Side-chain changes in a nanobody against a bacterial DUF4303 protein

The starting design is a 123-residue nanobody for which modelling finds no reliable position on the target, a bacterial DUF4303 domain-containing protein. All structures, and all gains, losses and ties in binding, are computed rather than measured. Residues are numbered sequentially along each chain, not by an antibody scheme.

Target: MEWKEVTTKIYESTKRAFGDLMHSRADEQFYAYALYTDSSAMTVVPAANSVQGLERRFTEEEDKSAASLAYYKWATSEWFYEAWQDDEFSHISDELRDYLFSSNFSDQNDEDQYRKRVLQSMIEALKKLDDEGFFGEGEAREKLVLFITLTDDDSAEAVENESAQILNSASAYEKFVGRYENAG

Starting design: QVQLVESGGGLVQAGGSLRLSCAASESTFIILGMGWFRQAPGPEREFVATIEVDSGSTYYRNSVKGRFTISRDNAKNTVYLQMNNMKPEDTAVYYCAARVKPSPYSNERRTYWGQGTQVTVSS

Mutant 1 combines Y59W in CDR2 with N107R, E108L and T111S in CDR3; the original residues have no assignable contacts. Once this variant is adopted, the binder is predicted to bind more loosely. It still lacks a settled position, so contacts cannot explain the decline.

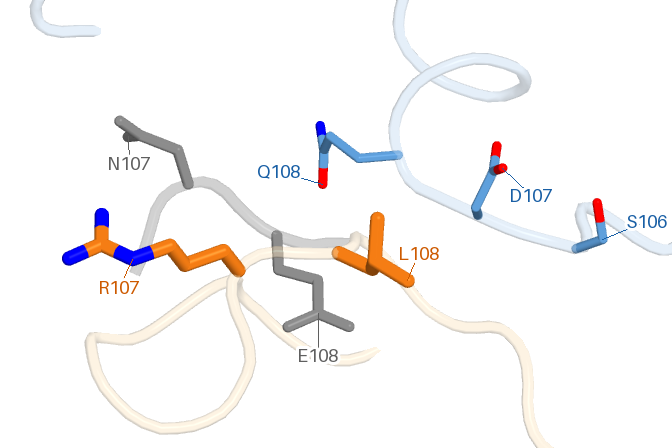
N107R and E108L near target S106, D107 and Q108, with the old binder laid onto the new pose; old side chains are gray, new ones orange and target residues blue. Only one of the repeated predictions is pictured each time, with dashes for its possible hydrogen bonds; the text counts only contacts that most of the models share.

Mutant 2 makes Y59Q alone in the starting design, where this tyrosine has no known partner. On this prediction, Y59Q would make binding much stronger. The binder now has a defined position, with Q59 hydrogen-bonding to target D38 and R97 and resting against M42. A slim amide that both donates and accepts hydrogen bonds probably suits this charged patch better than an aromatic ring. This becomes the best design so far.

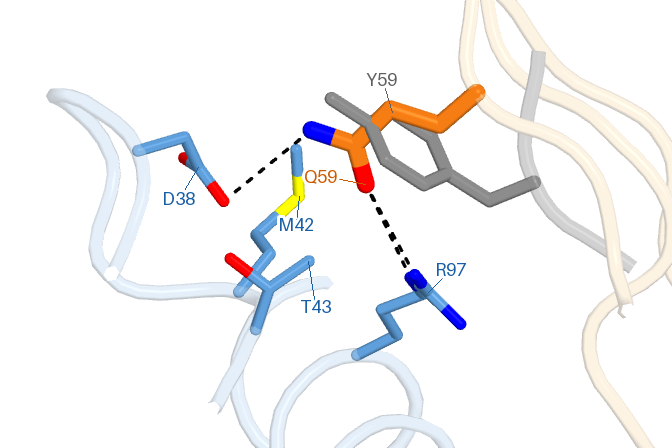
Y59Q with target D38, M42, T43 and R97.

Mutant 3 adds R109V and R110K in CDR3. Binder R109 lies against target F105, shares a backbone hydrogen bond with it and forms a salt bridge with E111, while binder R110 touches target N104. What the pair does to predicted binding is weaken it greatly. No reliable placement remains. Valine may fit poorly beside the acidic target E111, or lysine may be an inadequate substitute for arginine.

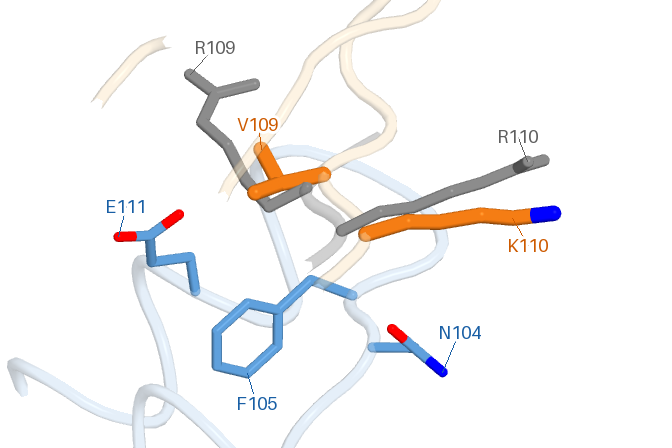
R109V and R110K with target N104, F105 and E111.

Mutant 4 makes R99K, N107D, R109L and R110Q, all in CDR3. Binder R99 touches target F101 and, like R109, pairs with target E111; binder N107 grazes target F105 and D107, and R110 meets N104. For the target, this set is computed to be strongly unfavorable. The binder's position becomes uncertain. Removing positive charge and adding an aspartate near an acidic loop may contribute, but no change is isolated.

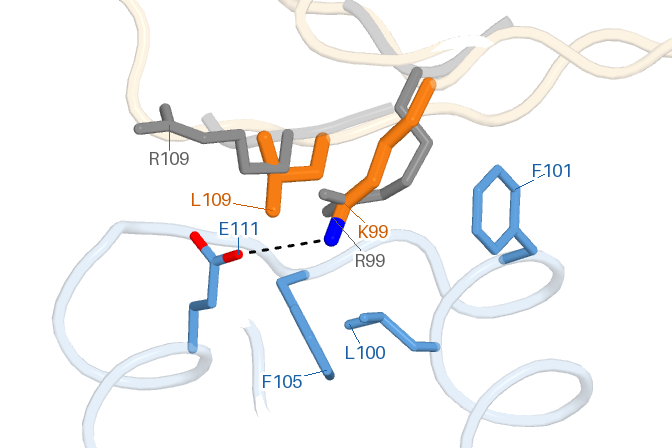
R99K and R109L with target L100, F101, F105 and E111.

Mutant 5 makes R109I alone, replacing the arginine that contacts target F105 and E111. With this variant, the binder is expected to bind far more loosely. This change suffices to unsettle the complex, perhaps because a branched hydrophobic side chain is awkward where the backbone approaches a polar target loop.

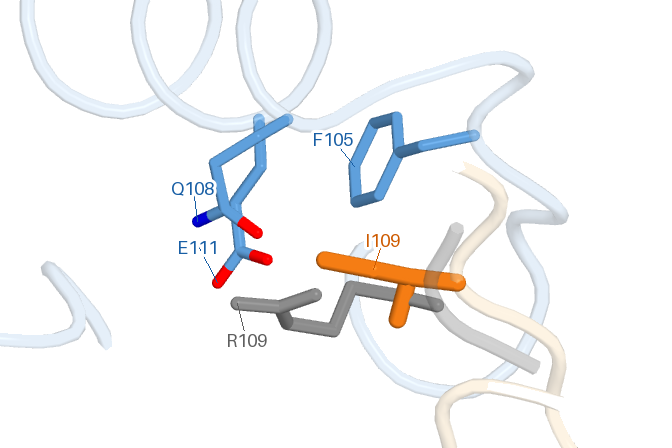
R109I with target F105, Q108 and E111.

Mutant 6 makes R109F, placing an aromatic ring at the same site beside target F105 and E111. On this prediction, binding would be much weaker. No dependable pose emerges to show the rings stacking, and hydrophobic bulk again seems unsuitable here.

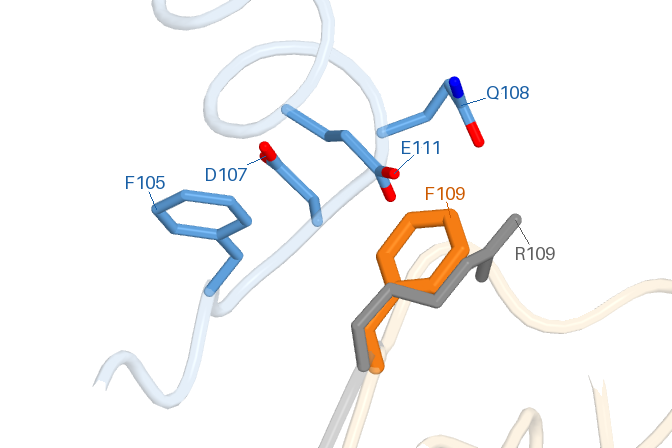
R109F with target F105, D107, Q108 and E111.

Mutant 7 combines A97S and R110G in CDR3, where the old residues touch target F101 and N104, respectively. Their modelled effect is to weaken binding sharply, leaving the binder without a clear position. Serine brings a hydroxyl to a nonpolar contact and glycine removes a side chain; either could be responsible.

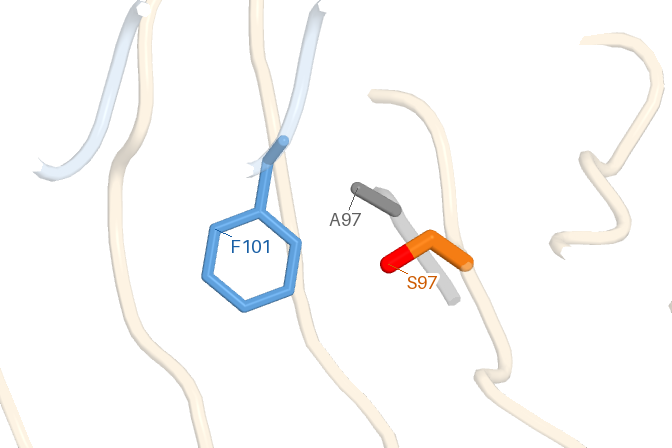
A97S with target F101.

Mutant 8 pairs N107S with R110G, altering a light contact with target F105 and D107 and the contact with N104. The computed verdict is strongly unfavorable. Placement is again unreliable. R110G is shared with the previous mutant and is therefore a suspect, although it is never tested alone.

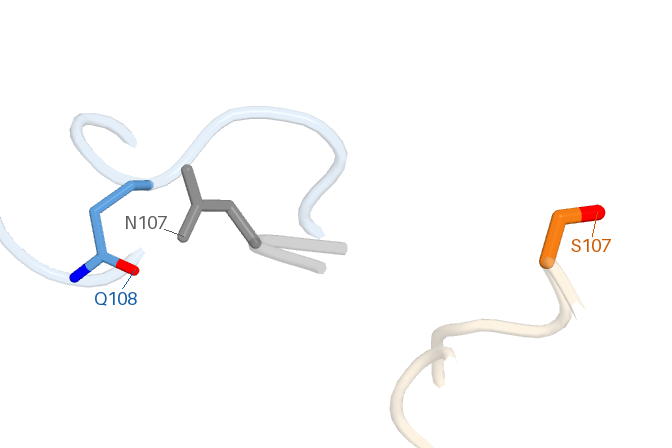
N107S near target Q108, with the variant laid onto the earlier design's pose.

Mutant 9 pairs N107S with R110P, so proline replaces the arginine beside target N104. Once these changes are adopted, the binder is predicted to bind much more loosely. It has no settled pose. Proline may distort CDR3, or the loop may simply need R110. The best design so far still carries only Y59Q.

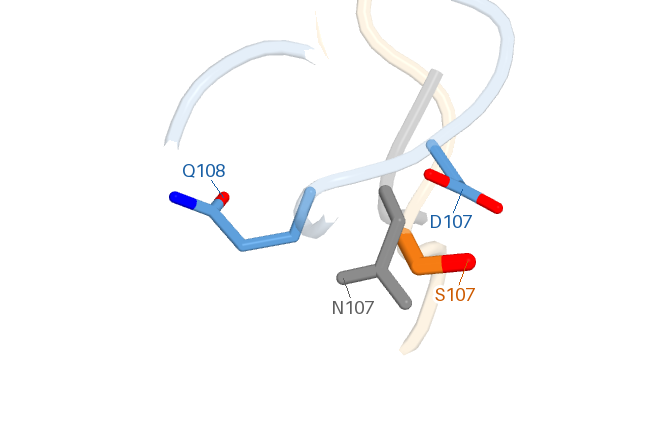
N107S with target D107 and Q108.

Mutant 10 combines G33E in CDR1, where glycine makes no consistent contact, with R109G, which removes the side chain touching target F105 and E111. On this prediction, the pair would make binding stronger. Binder E33 hydrogen-bonds to target S40 and lies against M42 and F101. G109 keeps the backbone bond to target F105, while binder N107 gains contact with target D110, a backbone bond with E111 and a hydrogen bond to R115. The salt bridge from position 109 is thus dispensable in this combination. Glycine may let the loop settle where hydrophobic side chains could not, though E33 may instead account for the gain. Both changes are carried forward.

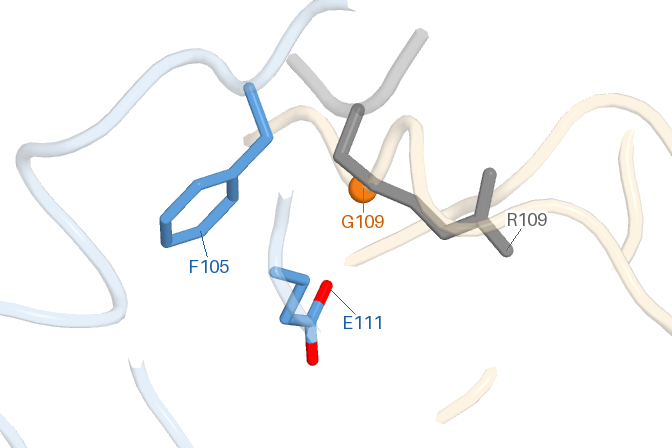
R109G with target F105 and E111.

Mutant 11 makes E108T and T111S in CDR3. Binder E108 touches target S106 and sits near the like-charged D107; binder T111 rests on target F101 and hydrogen-bonds to its backbone. What these changes do to computed binding is weaken it greatly. The pose is lost despite removal of a possible repulsion. Serine lacks threonine's methyl group, which may matter against target F101, or branching at binder position 108 may hinder the loop.

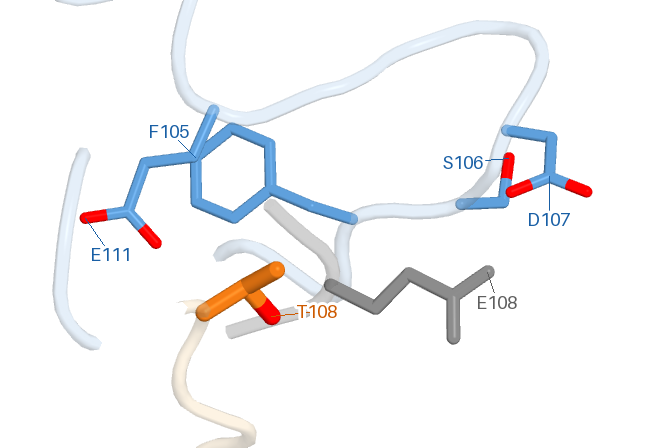
E108T near target F105, S106, D107 and E111, with the variant laid onto the earlier design's pose.

Mutant 12 makes N107F. This asparagine now touches target D110 and D112, bonds backbone to backbone with E111 and hydrogen-bonds to R115. Against this target, N107F is predicted to be highly unfavorable. The binder can no longer be placed reliably, plausibly because a large nonpolar ring cannot supply side-chain hydrogen bonds among these charged residues.

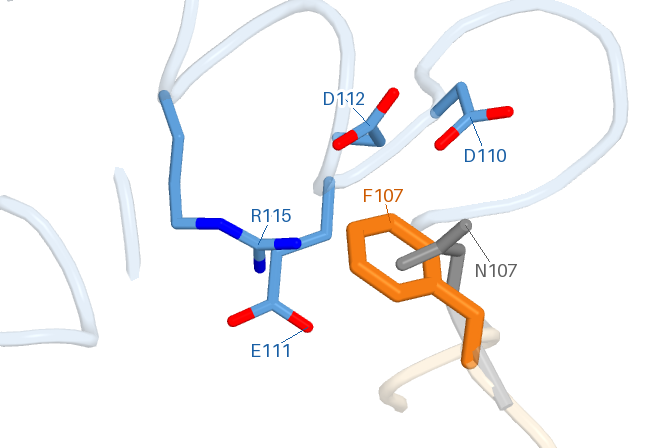
N107F with target D110, E111, D112 and R115.

Mutant 13 combines T50I, D54E and S57R in CDR2 with T111V in CDR3. Both threonines touch target F101, with T111 also bonding to its backbone; D54 and S57 have no lasting contacts. With this variant, the binder is expected to bind more tightly. Binder I50 meets target M42 as well as F101, and V111 touches F101 and N104, bonding to N104 through its own backbone. Binder R57 lies against target T151 and forms a salt bridge with D152, while E54 remains unengaged. Elsewhere, binder Q59 reaches target T43, R61 switches its salt bridge from target D94 to D98, and N107 loses its D110 contact and E111 backbone bond. Better nonpolar coverage and the R57 charge pair are plausible contributors, though neither is isolated. All four changes are kept.

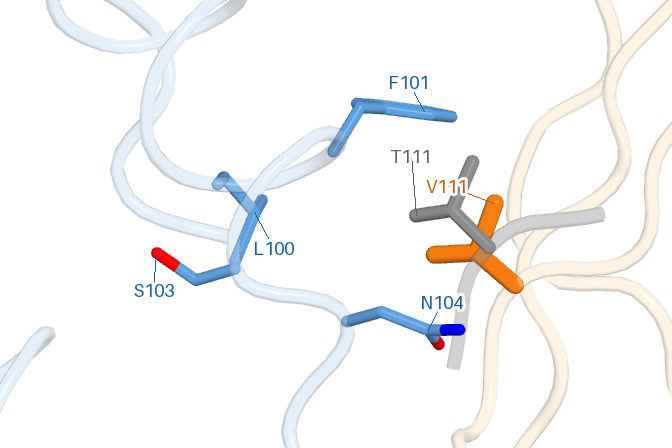
T111V with target L100, F101, S103 and N104.

Mutant 14 makes I50V, shortening the side chain against target M42 and F101. On this prediction, binding would be about the same. Valine only brushes those residues; binder R110 gains contact with target S106, and R61 loses its salt bridge with target D98. The position apparently tolerates a slightly smaller hydrophobic residue. The best design so far retains I50.

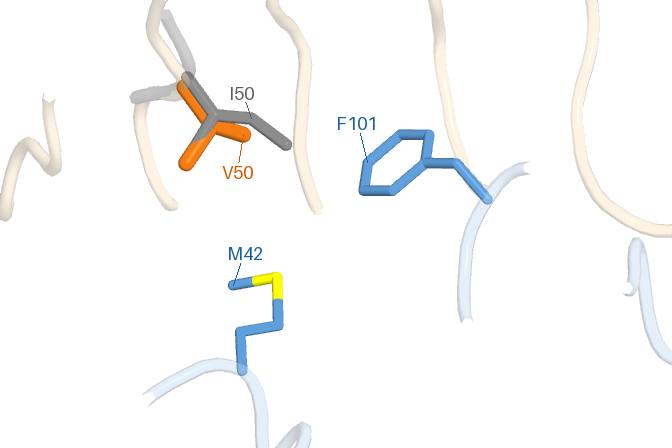
I50V with target M42 and F101.

Mutant 15 combines K101R and E108N in CDR3. Binder K101 has no steady partner, and E108 only grazes target S106. The modelled effect is to strengthen binding. R101 still makes no steady contact, but N108 lies against target F105 and S106 and hydrogen-bonds to the backbones of S106 and E111. A neutral amide probably suits this acidic loop better than glutamate, although the two changes are not separated. Binder S55 also reaches target D152, N62 bonds to S90 and R61 regains its D94 salt bridge, while binder F47 loses a backbone bond to target D98 and Q59 lies less closely against R97. Both changes are kept.

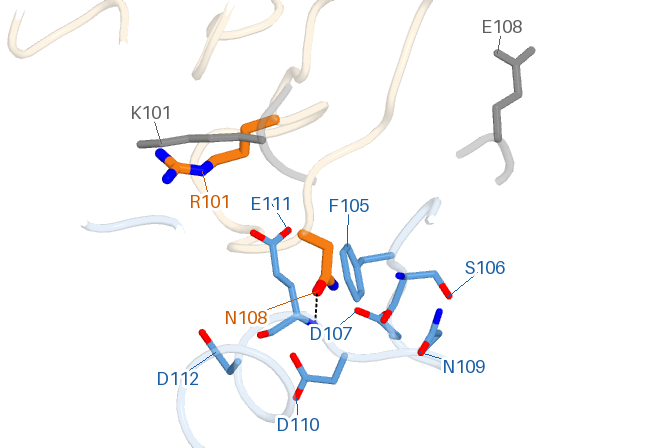
E108N and K101R with target F105, S106, D107, N109, D110, E111 and D112, the old binder laid onto the new pose.

Mutant 15 is the best overall, with a confidently modelled interface and far stronger predicted binding than the start. It carries G33E, T50I, D54E, S57R, Y59Q, K101R, E108N, R109G and T111V.

Final design: QVQLVESGGGLVQAGGSLRLSCAASESTFIILEMGWFRQAPGPEREFVAIIEVESGRTQYRNSVKGRFTISRDNAKNTVYLQMNNMKPEDTAVYYCAARVRPSPYSNNGRVYWGQGTQVTVSS

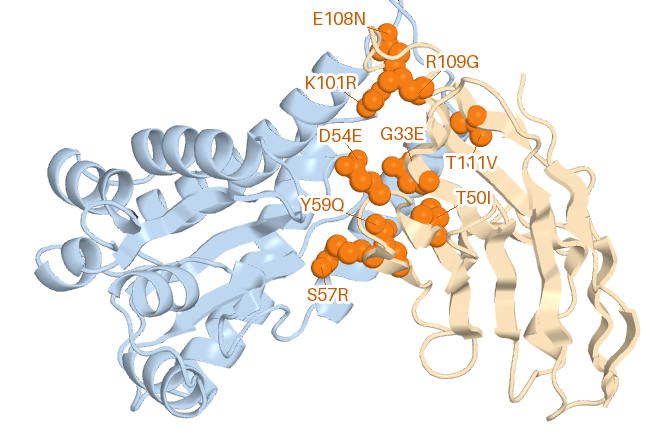
The final complex, with the target pale blue, the binder pale orange and side chains that differ from the start as orange spheres.

The predictions favor a nonpolar surround for target F101, supplied by binder F37, A97, V111, W113 and isoleucine or valine at 50. Beside it, they favor hydrogen-bonding side chains: binder Q59, the only gain traced to a single change, at target R97, and binder E33 at target S40. Along target residues 105 to 115, they favor small amides at binder 107 and 108, with glycine at 109 bonding through its backbone. Positive binder residues meet the target's acids: R99 with E111, R57 with D152, R61 with D94 and K65 with D87. The predictions argue against hydrophobic bulk at binder 107 or 109. They also counsel caution with serine at 97 or 111 and with replacing R110, although those changes appear only in combinations.